The binder covered a patch of a class D sortase where cysteine, leucine and arginine side chains rose from β-strands, bordered by loops and helical segments that offered both nonpolar and polar groups. All structures here were computed, and every verdict on binding came from a predicted score for the interface, not from a measurement.

Target sequence: MGGGYTAQSQLTTTNGHFGAVSIGSRGIFAYVYPGATYENMKKGAGHVDGTSAWNGNVSFCGHNRGSWPYFGNLKYVQVGDVVTYKTSLGIRTYRVTFAGRILATDTDVLNPTAGDQITMLTCIANEPAYRFCVIGQEMR

Starting binder sequence: MYSPKLHWLILALDEEKDPENRAKIKKRMRALIKEMEEAGFPKSPEFTGRVREKYDEAKRLIKEQ

In silico complex, binder last:
């Protein structure tokens, strides 16, 4: 069950979202919607189309400021923090292994992975220009 | 895997206001498009749906400035 790829269509969608992601120690909670779009990020986190929805590298975006800053606290996440991701397939926990600034052009964080990984990104540019990226590996 | 990277870069470009940083994002988009074209993606039968959508949008965006 670990690694690989899961199509979003294999997960049950309720009220438009198919999952929820949280980092309770940092006050982060967001429902996960299909697609990283402005409309979805008004409601929660957007799943980056083409990345896995469960097995492998699951990738989500959220706003870090404005009216709906679901990932506003992402910049406070530290290595060792725990991310929880819940879908119709169950609950996975990930230990953060990277938390830091990346350039928008650093697209390799979206690459498929053999193990189960979570990648969380802020989408609004900061000064100096960067996005914040949190990567976690599934806890076993 | 081209589709997730294009999807992200499109979103990142939409949220970027600085002209120099916008140009850097567009440059990365052009590089990915070139890789796709060299791999034969636009002529492939599997060039449909999500991949085609992101490719078409990215090509439009790099032409706008």
């Amino acid at each position: 069950m670990g690694g690989g790829y899961t199509a979003q269509s294999q997960l049950t969608t309720t009220n438009g979202h198919f999952g929820a992601v949280s980092i309770g120690s940092r006050g982060i909670f967001a429902y996960v919607y299909p697609g990283a779009t402005y409309e979805n990020m008004k409601k929660g986190a957007g799943h980056v189309d083409g990345t896995s929805a469960w097995n492998g590298n699951v990738s989500f975006c959220g706003h870090n400021r404005g009216s709906w800053p679901y990932f506003g606290n992402l910049k406070y996440v530290q290595v060792g923090d725990v991310v929880t991701y819940k879908t119709s397939l169950g609950i996975r926990t990930y230990r953060v292994t990277f938390a830091g600034r990346i350039l928008a052009t650093d697209t390799d964080v979206l690459n498929p992975t053999a193990g189960d990984q979570i990648t969380m990104l802020t989408c609004i540019a900061n000064e100096p220009a960067y996005r914040f990226c949190v990567i976690g590996q599934e806890m076993r | 895997m081209y589709s997730p990277k294009l999807h992200w870069l499109i979103l990142a470009l939409d949220e970027e206001k600085d002209p120099e940083n916008r140009a850097k994002i567009k440059k990365r988009m052009r590089a990915l498009i070139k890789e796709m074209e060299e791999a034969g993606f636009p002529k492939s039968p599997e060039f449909t749906g999500r991949v085609r959508e992101k490719y078409d949008e990215a090509k439009r965006l790099i032409k706008e400035q």

The binder was a three-helix miniprotein of 65 residues whose first helix supplied most of the contacts. Each design was made by mutating the template, meaning the best binder so far, and was compared with it.

## Design 1: Pro4Ala

Pro4Ala caused a large predicted loss. In helix 1, the proline had rested against target Gly50 and Thr51, whereas alanine reached only Gly50. Farther away, binder Leu11 lost its contact with target Cys61, and binder Glu16 its salt bridge to target Arg131. The rigid ring may therefore have helped seat the whole helix.

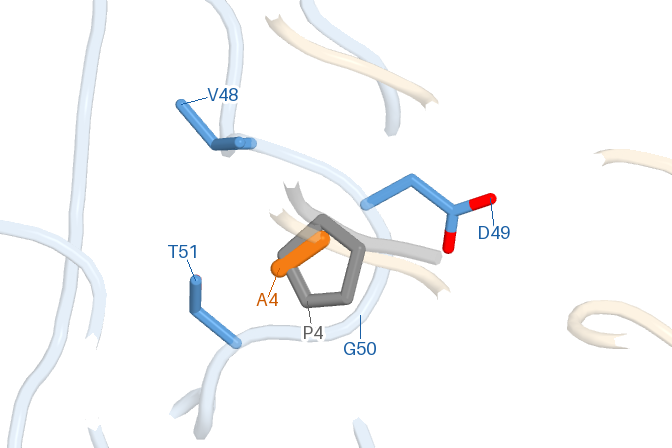
Pro4Ala beside target Gly50 and Thr51, with the old side chain in gray, the new one in orange and target residues in blue. Only one of the repeated predictions is pictured each time, with dashes for its possible hydrogen bonds; some don't hold up in repeat predictions, and the text doesn't count them.

## Design 2: Ser3Leu/Trp8Tyr

Ser3Leu/Trp8Tyr was inferior by the score. Trp8, in helix 1, had lain against target Cys61, Leu110, Leu121, Cys123 and Arg131 and hydrogen-bonded to the backbone of target Ala104. Tyrosine kept that bond and both leucines, but traded the cysteines and arginine for target Ala104 and Thr107. The new Leu3 met target Asp49 and Gly50.

Contacts with target Arg131 also shifted: binder Ala12 and Glu16 let go, while Glu15 formed a salt bridge. The smaller ring may have filled the site less well, although this pair alone could not separate the mutations.

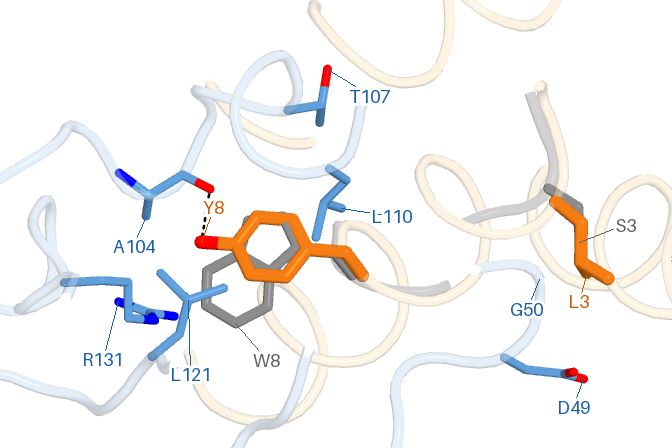
Ser3Leu/Trp8Tyr with target Asp49, Gly50, Ala104, Leu110, Leu121 and Arg131.

## Design 3: Leu9Ser/Ile25Ala

With Leu9Ser/Ile25Ala, predicted binding was sharply reduced. Leu9 in helix 1 had touched target Thr107, and Ile25 in helix 2 had touched target Ala104. The mutant could not be placed reliably on the target. Both mutations removed nonpolar bulk, a plausible cause, but their separate effects were unknown.

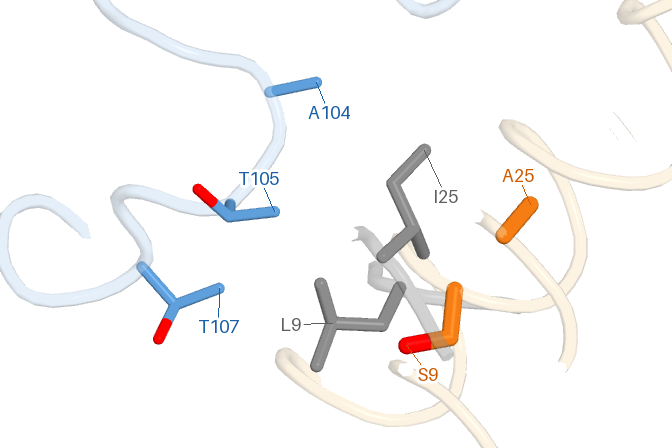
Leu9Ser/Ile25Ala near target Ala104, Thr105 and Thr107.

## Design 4: Asn21Ala/Lys24Glu

Asn21Ala/Lys24Glu brought a predicted gain and became the template. In helix 2, Asn21 had only grazed target Ala129, whereas alanine settled against it. Position 24 remained at the fringe of target Thr105.

The neighboring binder loop also engaged: Glu16 and Asp18 met target Pro128, and Glu16 hydrogen-bonded to the backbone of target Ala129. A smaller residue at 21 may have allowed a closer approach, though the charge reversal at 24 could also have contributed.

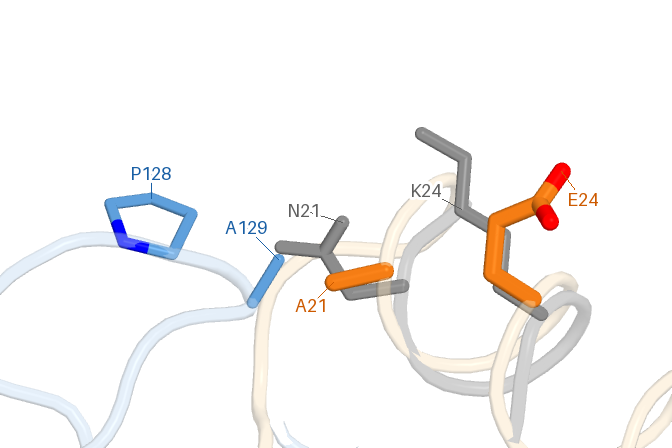
Asn21Ala/Lys24Glu with target Pro128 and Ala129.

## Design 5: Glu16Asp/Ile25Ala

Glu16Asp/Ile25Ala was far inferior to the new template by the score. Glu16 had linked the binder loop to target Pro128, Ala129 and Arg131, while Ile25 had covered target Ala104. No dependable bound arrangement emerged. Aspartate retains the charge but is one carbon shorter, so lost reach, lost packing at 25, or both could have been responsible.

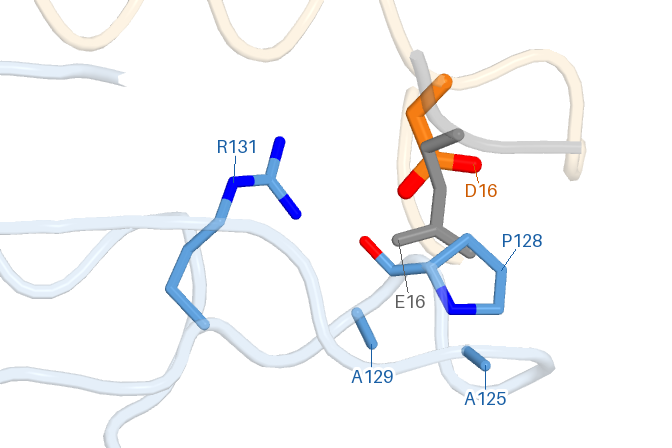
Glu16Asp among target Ala125, Pro128, Ala129 and Arg131.

## Design 6: Pro4Lys/Leu11Ile/Glu15Lys/Ala21Ile

A large predicted loss followed Pro4Lys/Leu11Ile/Glu15Lys/Ala21Ile. In the template, Pro4 had met target Gly50 and Thr51, Glu15 had lain along target Cys123 and Ile124, and Ala21 had touched target Ala129. Binder Leu11 only brushed target Ala36 in that model. The mutant's position was uncertain, and the lost ring, added positive charge and altered branching were all possible causes.

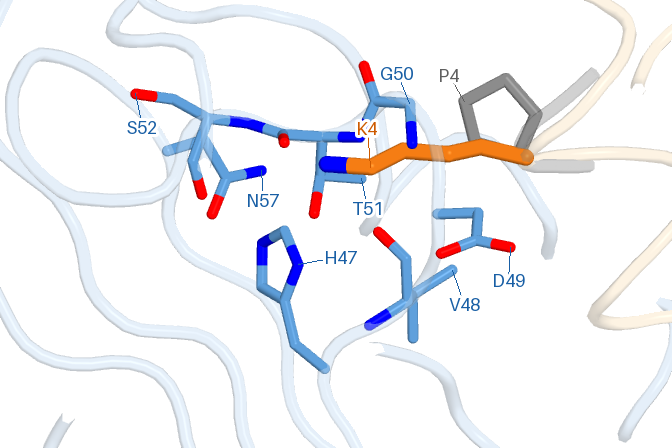
Pro4Lys, laid onto the earlier design's pose, near target Asp49, Gly50 and Thr51.

## Design 7: Ser3Leu

Ser3Leu alone improved predicted binding and was carried forward. Near the start of helix 1, serine had scarcely reached target Asp49, but leucine lay against both Asp49 and Gly50. Even a polar loop presents carbon atoms that a longer nonpolar side chain can cover, which probably explained the gain. The result also pointed to Trp8Tyr as the likely liability in design 2.

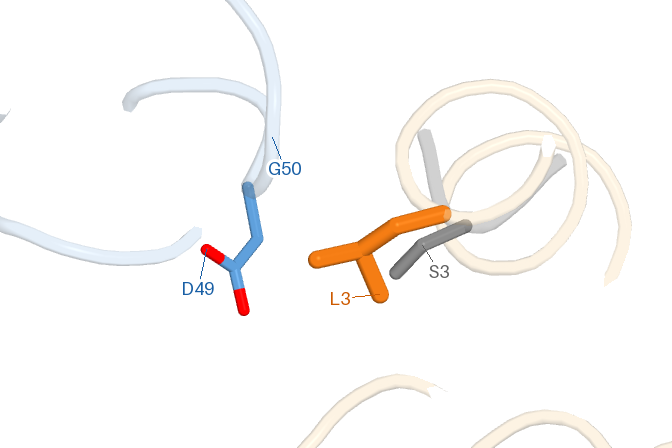
Ser3Leu beside target Asp49 and Gly50.

## Design 8: Glu16Arg

Glu16Arg greatly reduced predicted binding. The loop glutamate had touched target Pro128, hydrogen-bonded to the backbone of target Ala129 and paired with target Arg131. With arginine, the model found no convincing placement. Replacing a salt bridge with two neighboring positive charges was the likely problem, and this single mutation showed that position 16 mattered in itself.

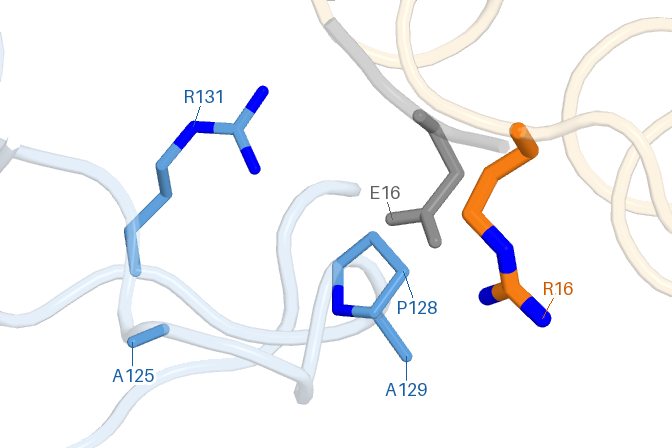
Glu16Arg with target Pro128, Ala129 and Arg131.

## Design 9: Pro4Glu/Trp8Met/Ala12Glu/Ala21Val

By the score, Pro4Glu/Trp8Met/Ala12Glu/Ala21Val was far inferior. It removed the proline beside target Gly50, Thr51 and Leu110, along with the tryptophan ring over the target's strands. It also enlarged binder Ala12, whose backbone had bonded to target Arg131, and Ala21, next to target Ala129. Without a trustworthy complex, lost packing could not be distinguished from crowding.

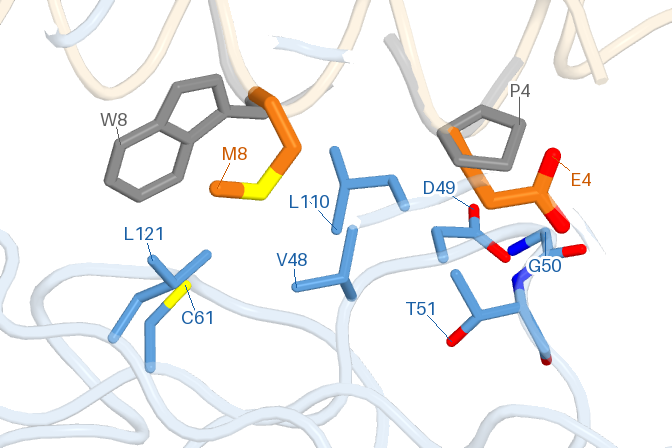
Pro4Glu/Trp8Met, superimposed on the earlier design's pose, with target Gly50, Thr51, Cys61, Leu110 and Leu121.

## Design 10: His7Ser/Arg50Lys

His7Ser/Arg50Lys left predicted binding essentially unchanged, and the template was retained. His7 in helix 1 had contacted target Ala36, Val48 and Asp49, with a hydrogen bond to the Ala36 backbone. Serine only skimmed the latter two. In helix 3, lysine preserved the packing and salt bridge that Arg50 had made with target Asp49. The histidine's contacts apparently contributed little overall: a visible contact need not be an important one.

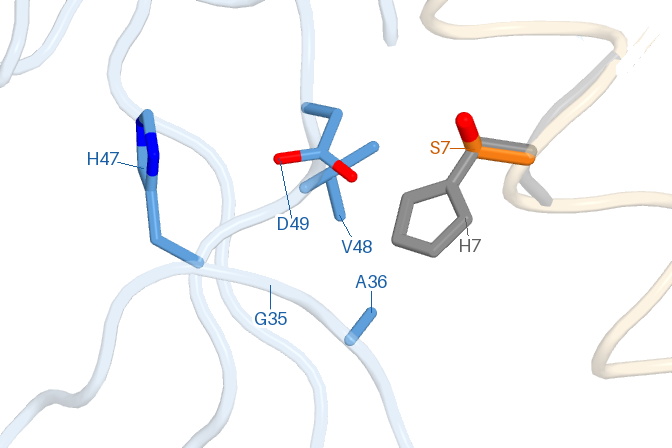
His7Ser near target Ala36, Val48 and Asp49.

## Design 11: Met1Phe/Ala12Tyr/Glu16Ile/Arg50Lys

Met1Phe/Ala12Tyr/Glu16Ile/Arg50Lys produced a large predicted loss. Met1 had touched target Pro112, Ala12 and Glu16 had both held target Arg131, and Arg50 had paired with target Asp49. The mutant had no well-defined position. Since lysine at 50 had been tolerated, the missing acid at 16 and the bulky ring at 12 were likelier causes, though neither was isolated.

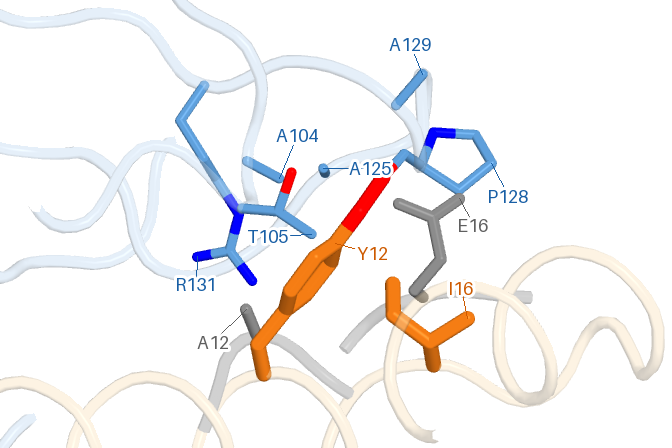
Ala12Tyr/Glu16Ile with target Ala104, Pro128, Ala129 and Arg131.

## Design 12: Leu3Asn/His7Phe/Glu24His/Arg28Asn

Predicted binding was much reduced by Leu3Asn/His7Phe/Glu24His/Arg28Asn. Leu3 and His7 had both bordered target Asp49. In helix 2, Glu24 had hardly met target Thr105, while Arg28 had leaned on it and hydrogen-bonded to target Thr107. New contacts could not be assigned reliably. The asparagines may have sacrificed nonpolar cover at 3 and reach at 28, but the blame could not be divided.

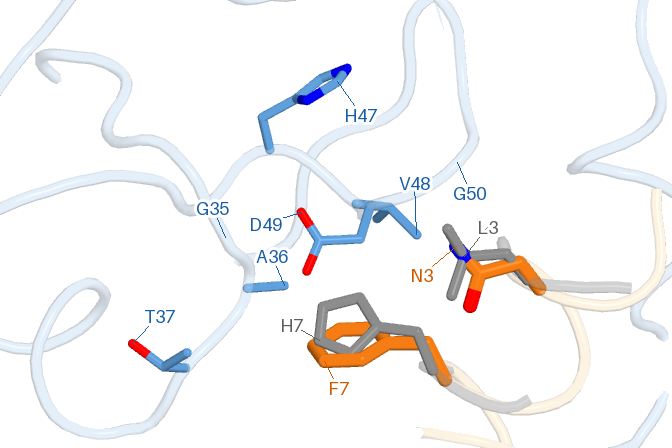
Leu3Asn/His7Phe near target Ala36, Val48, Asp49 and Gly50.

## Design 13: Gln65Asn

Gln65Asn was level with the template by the score and was not kept. Neither amide made a lasting target contact from the binder's C-terminus, consistent with the lack of effect.

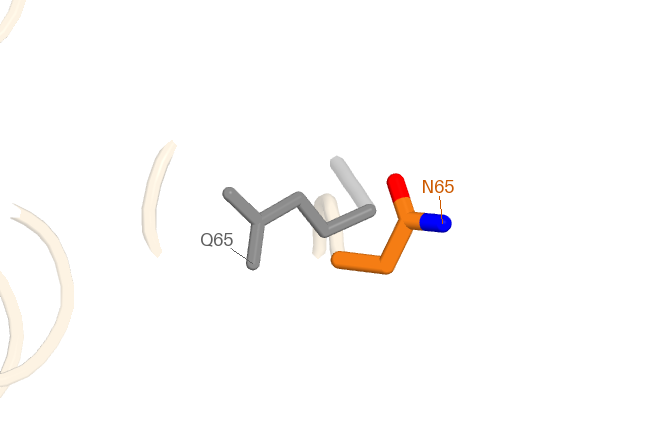
Gln65Asn, with no target residue close enough to draw.

## Design 14: Trp8Val

Trp8Val led to a large predicted loss. Tryptophan had spanned target Cys61, Leu110, Leu121 and Arg131 while bonding to the backbone of target Ala104. The valine mutant found no reliable seat. Valine is much smaller and has no side-chain hydrogen-bond donor. Together with the tyrosine and methionine designs, this suggested that the site favored the full breadth of an indole ring.

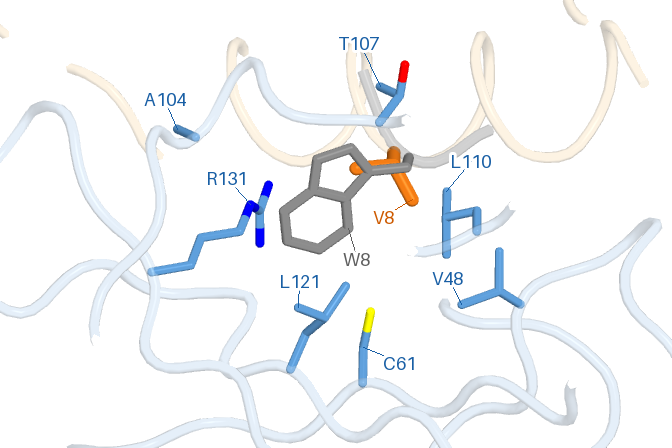
Trp8Val among target Cys61, Ala104, Leu110, Leu121 and Arg131.

## Design 15: Glu53Lys

After Glu53Lys, predicted binding was about the same, so the template stood. Neither residue held a steady target contact from this helix 3 position, which probably explained why reversing the charge mattered so much less than at 16.

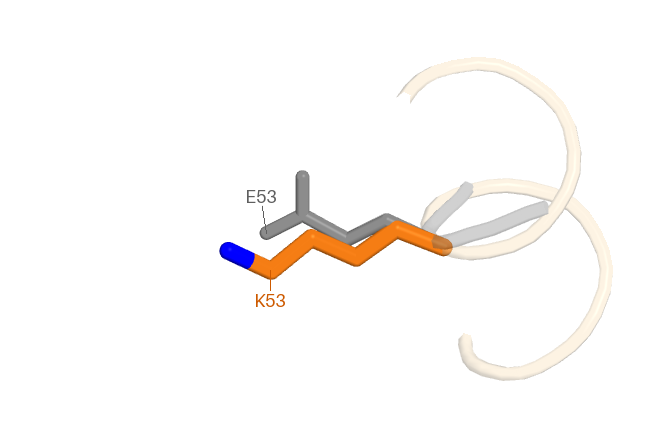
Glu53Lys, with no target residue within drawing range.

## Design 16: Leu9Ile/Leu11Ile

Leu9Ile/Leu11Ile proved far inferior by the score. In helix 1, Leu9 had contacted target Thr107, and Leu11 had nestled against target Met41, Cys61 and Cys123. The mutant could not be docked with confidence. Isoleucine matches leucine in size but branches nearer the backbone, which may have spoiled the fit or weakened the helix at either position.

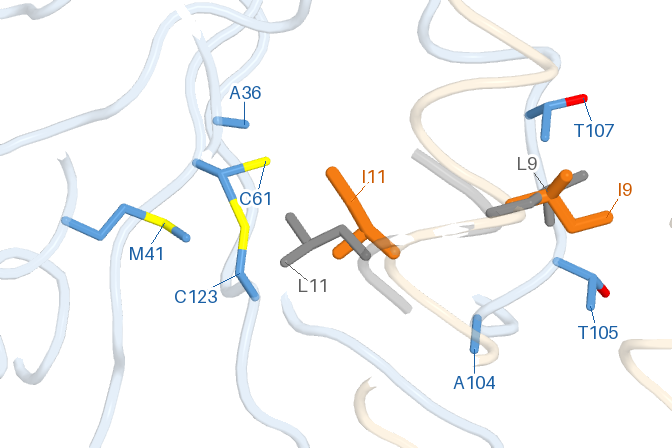
Leu9Ile/Leu11Ile with target Met41, Cys61, Thr107 and Cys123.

## Design 17: Met1Ser/His7Ser/Phe41Tyr/Asp56Glu

Met1Ser/His7Ser/Phe41Tyr/Asp56Glu was superior by the score and became the template. Ser1 gave up methionine's contact with target Pro112, and Ser7 retained only a glancing touch on target Asp49 in place of histidine's contacts. Binder positions 41, in a loop, and 56, in helix 3, had no stable target contact before or after. Binder Ala21 newly reached target Pro128, but the contacts did not readily explain the gain, and no single mutation could be credited.

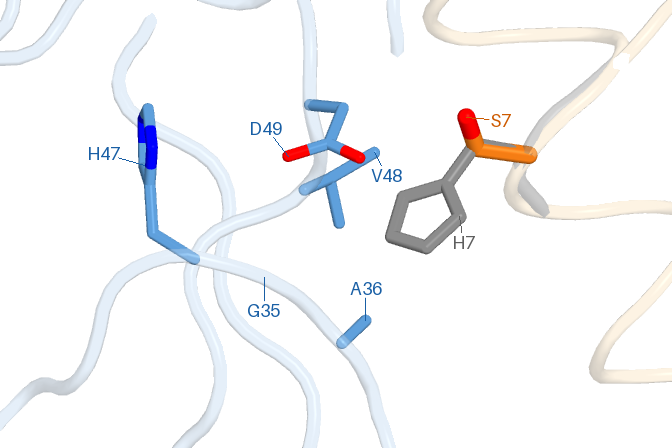
His7Ser beside target Gly35, Ala36, Val48 and Asp49.

## What the predictions favored

Design 17 was the best overall and far superior to the start by the score. It carried Met1Ser/Ser3Leu/His7Ser/Asn21Ala/Lys24Glu/Phe41Tyr/Asp56Glu.

Final binder sequence: SYLPKLSWLILALDEEKDPEARAEIKKRMRALIKEMEEAGYPKSPEFTGRVREKYEEAKRLIKEQ

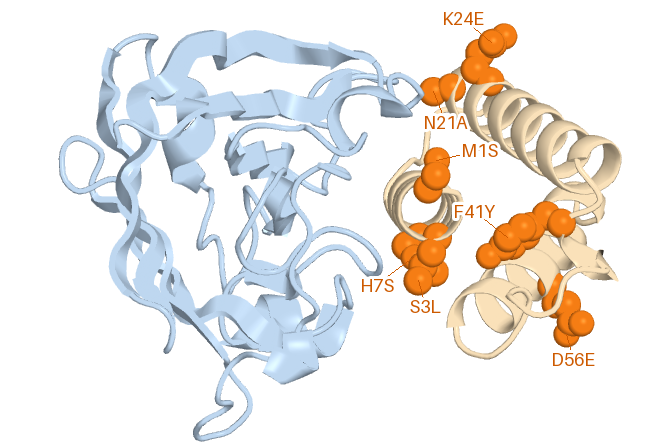
The final complex, with the target in pale blue, the binder in pale orange and side chains that differ from the start as orange spheres.

The predictions favored a closely fitted helix 1, with tryptophan at 8 over target Cys61, Leu110 and Leu121, proline at 4 against target Gly50 and Thr51, and leucine at 3 beside target Asp49. Leucines at 9 and 11 and isoleucine at 25 were best retained, although they were mutated only in combinations. In the binder's loop, the predictions favored glutamate at 16 facing target Arg131, probably helped by a small alanine at 21 in helix 2.

Binder Lys5 paired with target Asp108, Glu15 lay along target Cys123 and Ile124, and Arg28 bonded to target Thr107, but their individual worth was untested. Position 50 accepted either arginine or lysine opposite target Asp49, and positions 1 and 7 tolerated serine. The changes to avoid, by these predictions, were shrinking Trp8, replacing Pro4, placing a positive charge at 16, and exchanging the leucines at 9 and 11 together for isoleucine.